The target was Control of competence regulator ComK, YlbF/YmcA, from Bacillota.

Target sequence: MVEVENELYVLVEAVKHSNIYKEYDRCKKTLKADPELFRRVNVFRIESYKLNRQPDDGTLQDRLEKFQADNLELTEEPRVRAFLDAELGLCRMIQEINTRLVRGIDFE

Starting nanobody, numbered sequentially along the chain: QVQLQESGGGLVQPGGSLRLSCAASGSTSSIEVNGWYRQPPGKQREWVATIDSDGVTLYADSVKGRFAISRDNAKNTVYLQMNDLKPEDTAVYYCNAATSSSESWGQGTQVTVSS

Predicted starting complex, target first:
Amino acid sequence: MVEVENELYVLVEAVKHSNIYKEYDRCKKTLKADPELFRRVNVFRIESYKLNRQPDDGTLQDRLEKFQADNLELTEEPRVRAFLDAELGLCRMIQEINTRLVRGIDFE
Amino acid sequence: QVQLQESGGGLVQPGGSLRLSCAASGSTSSIEVNGWYRQPPGKQREWVATIDSDGVTLYADSVKGRFAISRDNAKNTVYLQMNDLKPEDTAVYYCNAATSSSESWGQGTQVTVSS
């Protein structure tokens, strides 16, 4: 049992009502209206995650640049660009919450 | 379930205008996004424009500044105003409507831009 369950629930609801989350949700719905495009974006997101987690054997930056160039047509599509920008915004909010929690309890 | 019917297509000269209509019926209150797509002769269907439930619009670069998507919620109808039409705009135009779980497509309306 999570001893801060009520506080966690309140935080989750606050995030869902934020402008950052609402923008992400709107952009996601627009993208999902084109299922083929949505699937391509999800493949791109998964491959990007896998690539960024590879060890840097001195070639990682070149591989990242090639990956970006190979996917430029997809990432410049207006619906995709809007979604990826909104997703980044949400990810930054989540990271900030996590950072402030860790610092606030003096875990580091 | 959502049913869609396009209308307003036709033959027009370059530089001309047309307004397409997409009438929706059925579970229309569940629609989250409306869109217009087109299929040029011998090519794959391509996205043209979307409008979401907040009224935010997005356009393909090829039509930006010339086409305008709008929605009349009282009539459950989405419009595509097409101005300054060019021969490359010749296509079958399809409307679509997406809910959280599904998408629906109309049967299409032909737009032909030719002198």
């Amino acid at each position: 049992m999570v001893e801060v369950e009520n506080e966690l629930y309140v935080l989750v609801e606050a995030v869902k009502h934020s402008n950052i989350y609402k923008e992400y949700d709107r952009c996601k719905k627009t993208l999902k209206a084109d299922p083929e495009l949505f699937r391509r974006v999800n493949v791109f997101r998964i491959e990007s995650y896998k690539l960024n987690r590879q060890p840097d054997d001195g070639t990682l930056q070149d591989r990242l640049e090639k990956f970006q160039a190979d996917n430029l047509e997809l990432t410049e599509e207006p619906r995709v660009r809007a979604f990826l920008d909104a997703e980044l915004g949400l990810c930054r909010m989540i990271q900030e919450i996590n950072t402030r929690l860790v610092r606030g309890i003096d875990f580091e | 379930q959502v049913q869609l019917q396009e209308s307003g297509g036709g033959l027009v000269q370059p530089g001309g205008s047309l307004r397409l209509s997409c009438a929706a019926s059925g579970s229309t209150s569940s629609i989250e996004v409306n869109g217009w797509y087109r299929q040029p002769p011998g090519k794959q269907r391509e996205w043209v424009a979307t409008i979401d439930s907040d009224g935010v619009t997005l356009y393909a670069d090829s039509v930006k500044g010339r086409f305008a998507i709008s929605r009349d919620n009282a009539k459950n109808t989405v419009y595509l105003q097409m101005n300054d039409l060019k021969p490359e705009d010749t296509a079958v135009y399809y409307c679509n409507a997406a809910t959280s779980s599904s998408e629906s497509w109309g049967q299409g309306t032909q737009v032909t831009v030719s002198s």

Every structure and every effect on binding described here came from a computational prediction, and none was measured.

In this model, A98I appeared to leave the binder far worse at binding the target. A98, in the binder's CDR3, had rested against target A33, and with isoleucine there the model found no reliable way to dock the nanobody. A close fit between two alanines probably left too little room for a larger, branched side chain. The starting design remained the baseline.

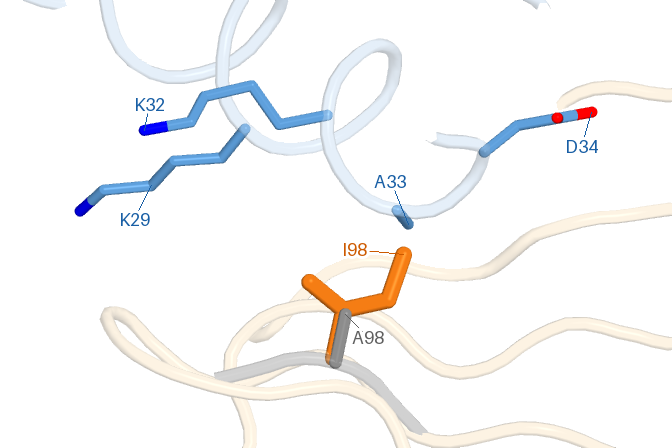
A98I laid onto the baseline pose near target K29, K32, A33 and D34, with the old side chain in gray, the new one in orange and target residues in blue. Throughout, dashed lines are the polar contacts of just the one model drawn; a bond that most other predictions lack is treated as absent in the text.

The E32D mutant came out at about the same predicted affinity as the baseline. In CDR1, E32 had both lain against target K29 and formed a salt bridge with it. The shorter aspartate still touched the lysine but lost the salt bridge, which suggested that the ion pair contributed little. E32 was retained.

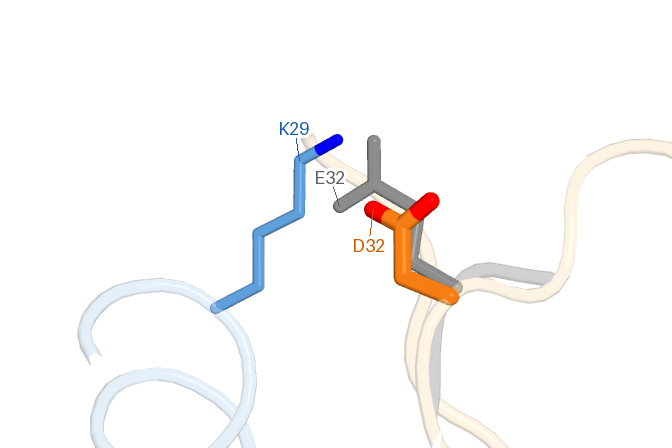
E32D in the binder, shown with target K29.

Judged against the baseline, the D52L mutant's predicted hold on the target was far looser. D52, in CDR2, had made a salt bridge with R26 on a target helix. Leucine is similar in shape but offers an arginine neither a charge nor a hydrogen bond, and this may be why the mutant had no well-defined binding position.

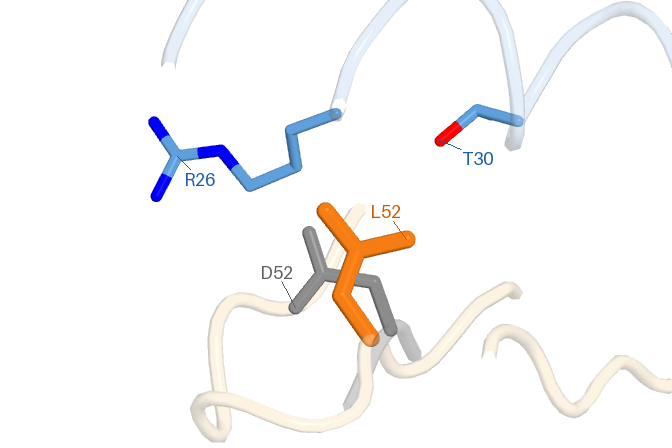
D52L in the binder, shown with target R26 and T30.

Versus the baseline, V56E was predicted to be much the weaker binder. V56, also in CDR2, had provided a nonpolar surface for target R26. A glutamate might seem a natural partner for that arginine, but the complex could no longer be modelled with confidence. Binder D52 and D54 already paired with R26, so a third acid may have crowded like charges together while removing useful packing.

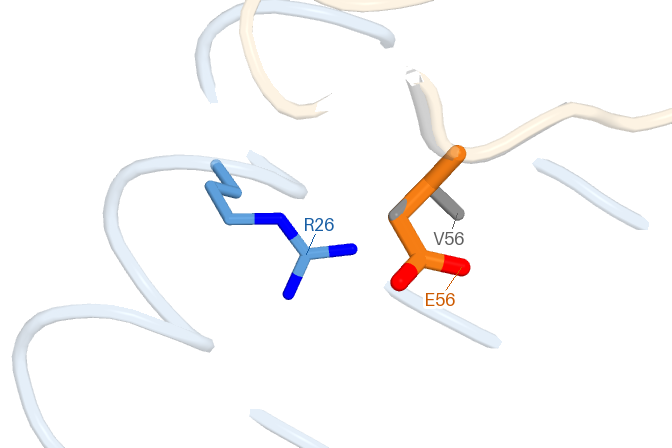
V56E laid onto the baseline pose, with target R26.

With Y59F, the modelled association with the target seemed to hold. This CDR2 tyrosine had only grazed target P78, and phenylalanine did the same. The hydroxyl group apparently mattered little to the interface, and the mutation was not carried forward.

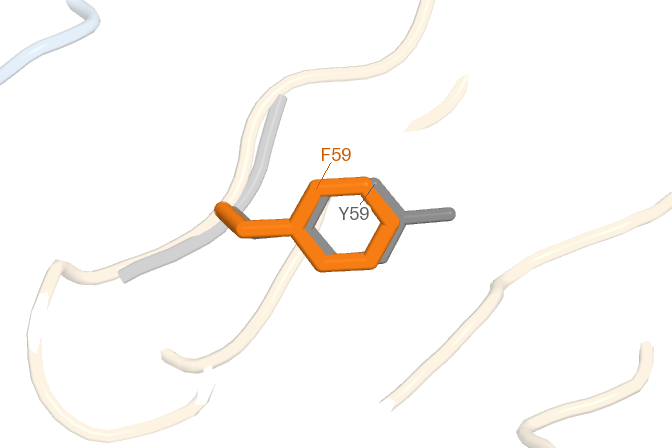
Y59F in the binder, with no target residue near enough to draw.

S100R appeared, in the model, to make the nanobody a far poorer binder. S100, in CDR3, had made no consistent contact with the target, yet the arginine mutant could not be placed on it reliably. Added bulk or positive charge might have disturbed the loop, but the contacts did not explain the result.

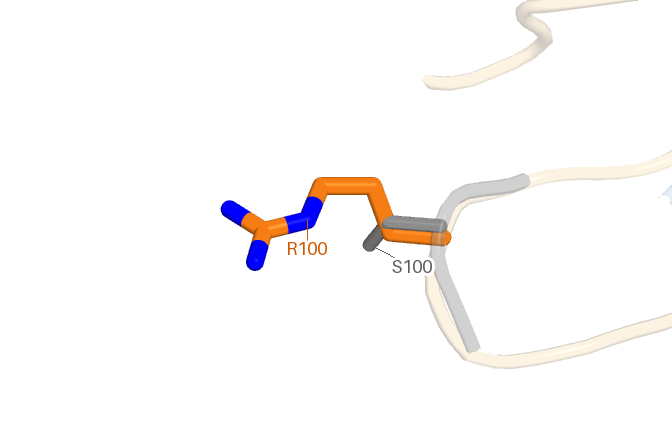
S100R laid onto the baseline pose, with no target residue near enough to draw.

D52E brought a large loss of predicted affinity. The mutation preserved the negative charge with which binder D52 had engaged target R26, but no convincing complex emerged. Charge alone was evidently not enough, and the extra methylene may have put the acid group in the wrong place.

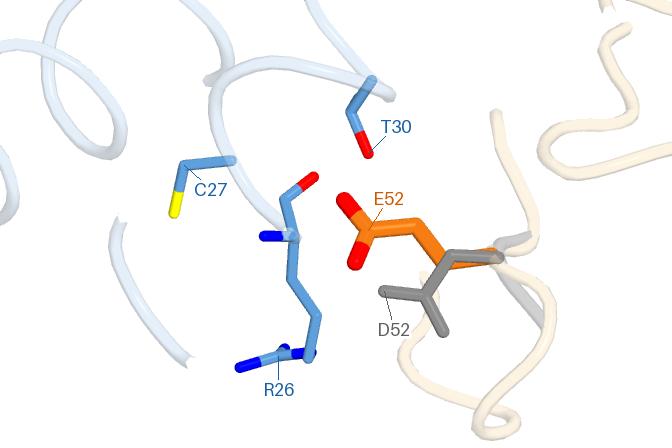
D52E laid onto the baseline pose, with target R26, C27 and T30.

The V56T mutant's computed grip on the target was much looser than the baseline's. Threonine has nearly the shape of valine, with a hydroxyl in place of one methyl group, but the packing against target R26 gave way to an uncertain docking. Together with V56E, this suggested that binder position 56 needed to be nonpolar, at least in the starting design.

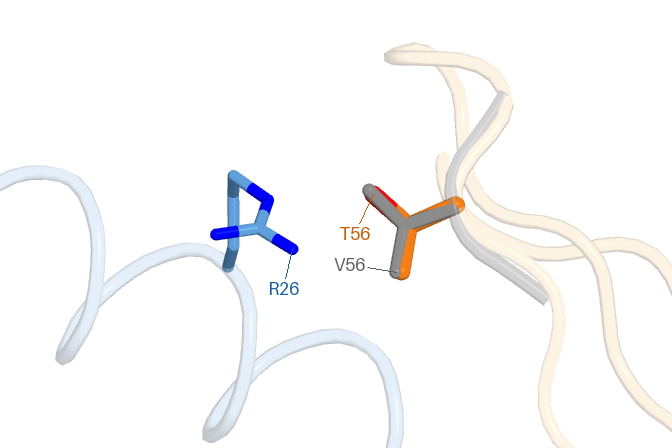
V56T laid onto the baseline pose, with target R26.

Set beside the baseline, S100D was predicted to be the stronger binder. Neither serine nor aspartate at this CDR3 position touched the target consistently, and elsewhere binder T50 lost its packing against target T30, so the contacts did not account for the gain. The opposite result with arginine was compatible with a local preference for negative charge or an effect on loop shape. S100D became part of the baseline.

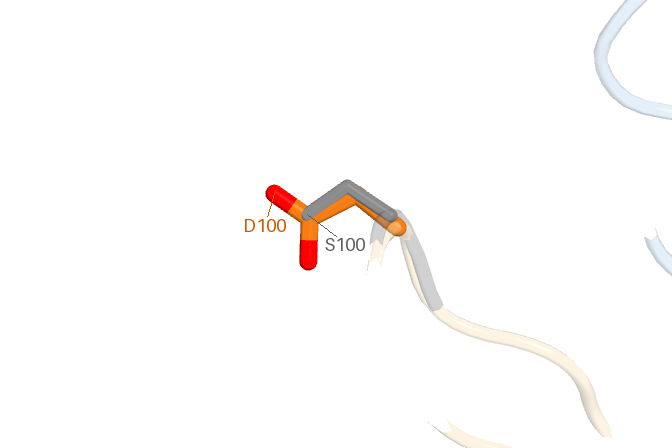
S100D in the binder, with no target residue near enough to draw.

With T50W, the predicted association deteriorated sharply. In the new baseline, T50 of CDR2 only brushed target T30 and R79. A larger residue could in principle have closed that gap, but tryptophan left the model without a dependable complex. The space was probably too small for an indole ring.

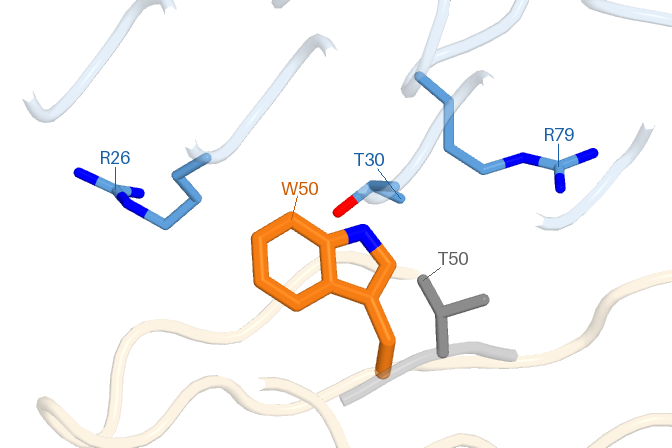
T50W in the binder, shown with target R26, T30 and R79.

In the model, Y59L appeared to leave binding no better or worse. Leucine, like the tyrosine it replaced, made only glancing contact with target P78. Binder position 59 thus seemed to need neither its hydroxyl nor its aromatic ring, as would suit a residue at the rim of the interface. The baseline kept Y59.

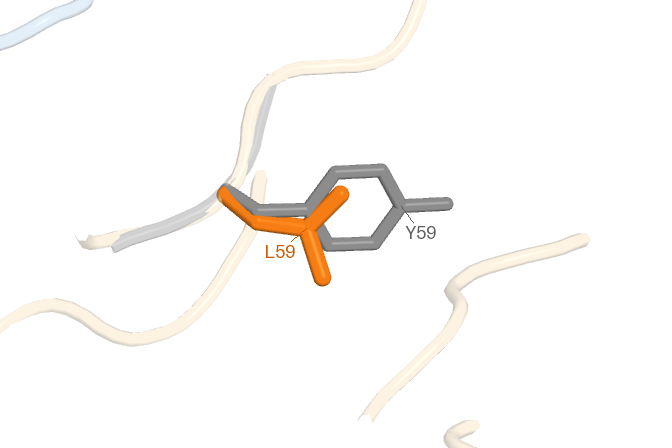
Y59L in the binder, with no target residue near enough to draw.

The N96K mutant was on a par with the baseline in predicted affinity. N96, in CDR3, had scarcely reached target A33, whereas the longer lysine donated a hydrogen bond to that residue's backbone. Binder Y37 also gained a hydrogen bond to target D34, while binder E103 lost its contact with target P35. These changes may have offset one another, and the mutation was not adopted.

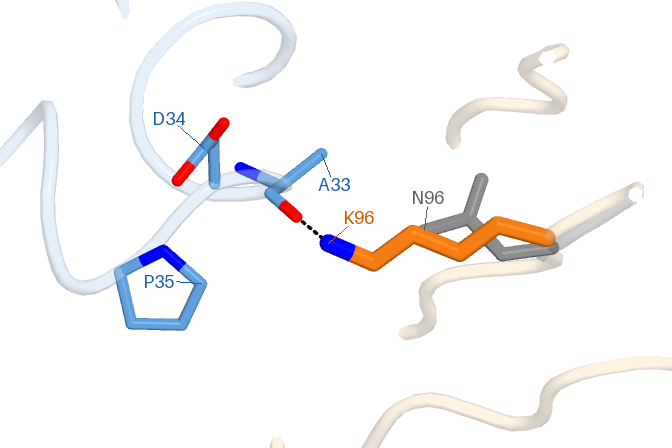
N96K in the binder, shown with target A33, D34 and P35.

Judged against the baseline, the modelled hold of L58I was neither firmer nor looser. L58, in CDR2, had leaned on target R79. Isoleucine touched both R79 and the neighbouring P78, and binder T50 regained its packing against target T30. The added contacts brought no clear benefit, so either aliphatic residue seemed adequate, and L58 stayed.

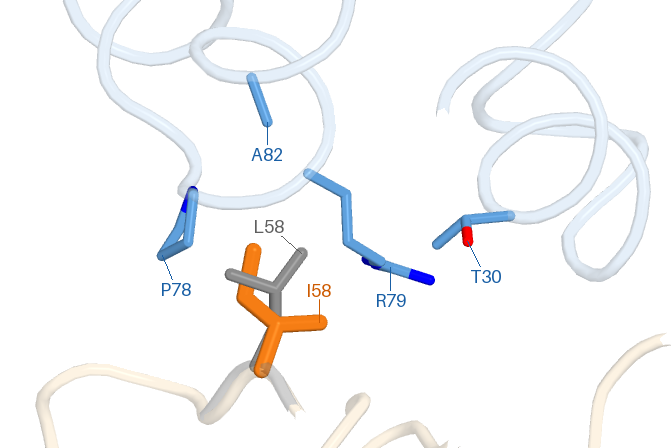
L58I in the binder, shown with target T30, P78, R79 and A82.

Versus the baseline, D52R was probably the stronger binder, according to the prediction. In the S100D background, binder D52 made only marginal contact with target R26 and T30. Arginine reached target E23 to form a salt bridge and lay against R26, despite their like charges. Elsewhere, binder Y37 gained packing against target D34 and binder N96 gained a hydrogen bond to the backbone of target A33, although binder D54 came close to the similarly charged E23.

The new salt bridge and packing presumably outweighed both repulsions. Neither leucine nor glutamate could have paired with target E23 in this way, though both had been tested before S100D was present. D52R joined S100D in the baseline.

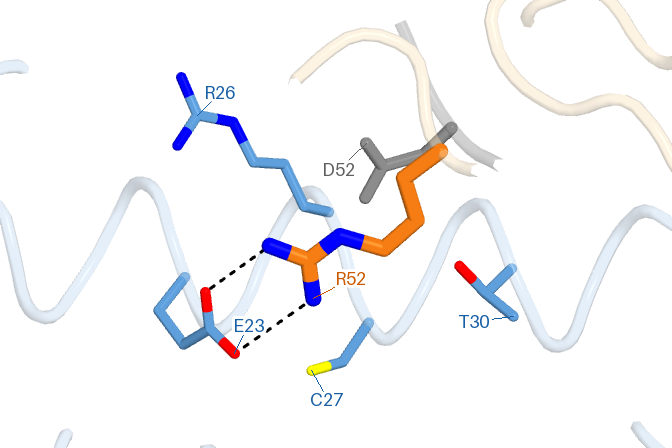
D52R in the binder, shown with target E23, R26, C27 and T30.

With E103V, the computed association with the target seemed to improve. E103, in CDR3, had rested on target P35, whereas valine settled against target A33, which binder V33 and A98 also contacted. A compact hydrophobic side chain plausibly suited this small nonpolar patch, although the new packing could not be separated from the removal of a charge. E103V was carried forward with D52R and S100D.

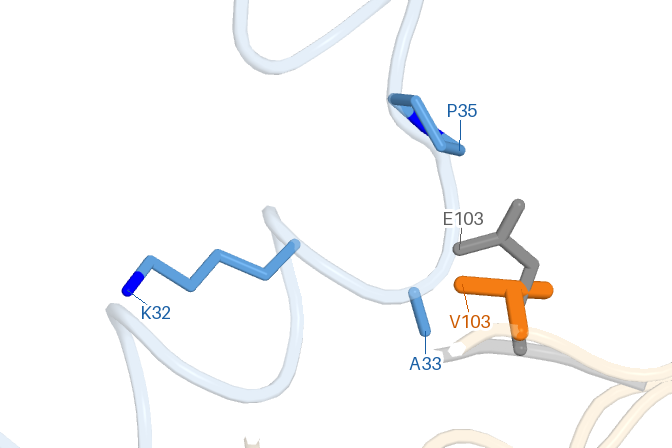
E103V in the binder, shown with target K32, A33 and P35.

A98S appeared to leave the modelled binding about where it was. Serine preserved the contact that binder A98 had made with target A33. Given the earlier result with isoleucine, small size seemed to matter more here than strictly nonpolar character. The baseline kept alanine.

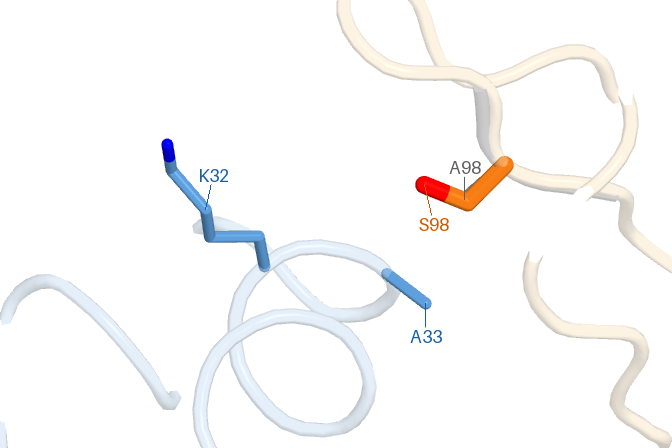
A98S in the binder, shown with target K32 and A33.

N34S gave essentially unchanged predicted affinity. Neither asparagine nor serine at this CDR1 position made a lasting contact with the target, so exchanging one small polar residue for another had little to disturb at the interface. The mutation was not kept.

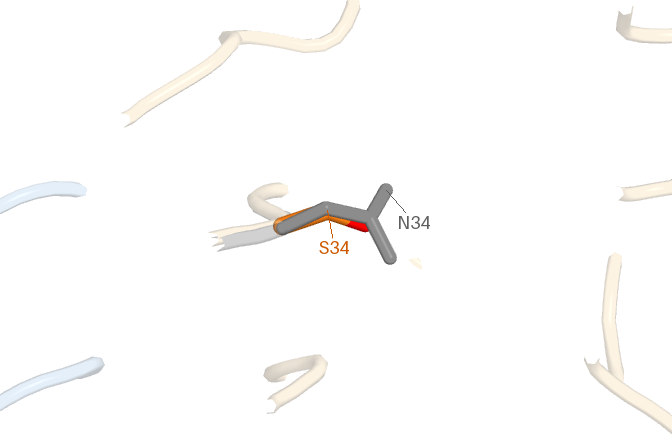
N34S in the binder, with no target residue near enough to draw.

Compared with the baseline, the S30G mutant's predicted hold was no tighter and no looser. This CDR1 position had no regular contact with the target before or after the mutation, and any backbone flexibility added by glycine had no evident effect. S30 was retained.

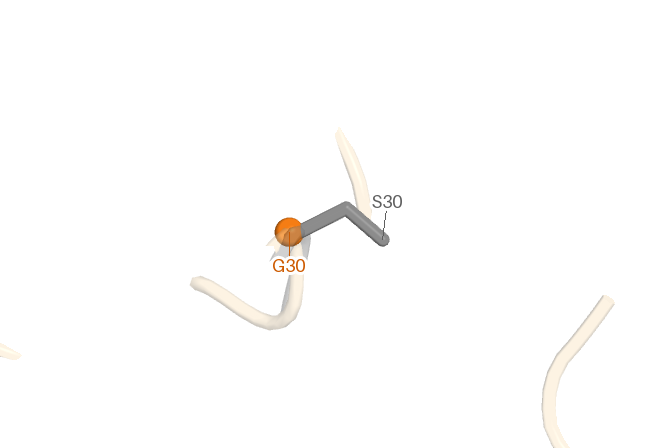
S30G in the binder, with no target residue near enough to draw.

The best design overall was D52R+S100D+E103V, which was predicted to bind far better than the starting nanobody and had a confidently modelled interface.

Final sequence: QVQLQESGGGLVQPGGSLRLSCAASGSTSSIEVNGWYRQPPGKQREWVATIRSDGVTLYADSVKGRFAISRDNAKNTVYLQMNDLKPEDTAVYYCNAATDSSVSWGQGTQVTVSS

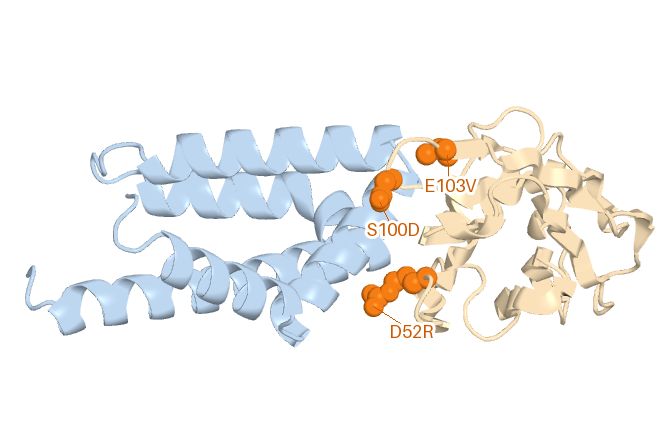
The whole final complex, with the target in pale blue, the binder in pale orange and the side chains of D52R+S100D+E103V as orange spheres.

The predictions favored a binder that covered the target's mostly helical stretch from E23 to D34 together with the patch formed by E77, P78 and R79. At the charged end of this site, they favored a long basic side chain at binder position 52 to reach target E23, alongside binder D54 paired with target R26. Around target A33, they favored compact side chains, namely binder V33, V103 and either alanine or serine at 98, with a hydrogen bond donor at 96 facing the target backbone. Either acid at binder position 32 served against target K29, and either leucine or isoleucine at 58 served against target R79. Aspartate was preferred at binder position 100, for reasons the contacts did not reveal.

Framework aromatics completed the modelled interface, with binder W47 lying across target E77, P78 and R79, and binder Y37 touching target D34 and hydrogen bonding to R79. Like binder V33 and D54, they were never mutated, so their importance was inferred from contacts alone. Binder positions 30, 34 and 59 tolerated the substitutions tried but gained nothing from them.

The predictions disfavored bulk at binder positions 50 and 98, leucine or glutamate at 52, and arginine at 100. They also disfavored polar replacements for V56 in the starting design, so valine remained the safer choice there, even though it was no longer among the final design's main contacts.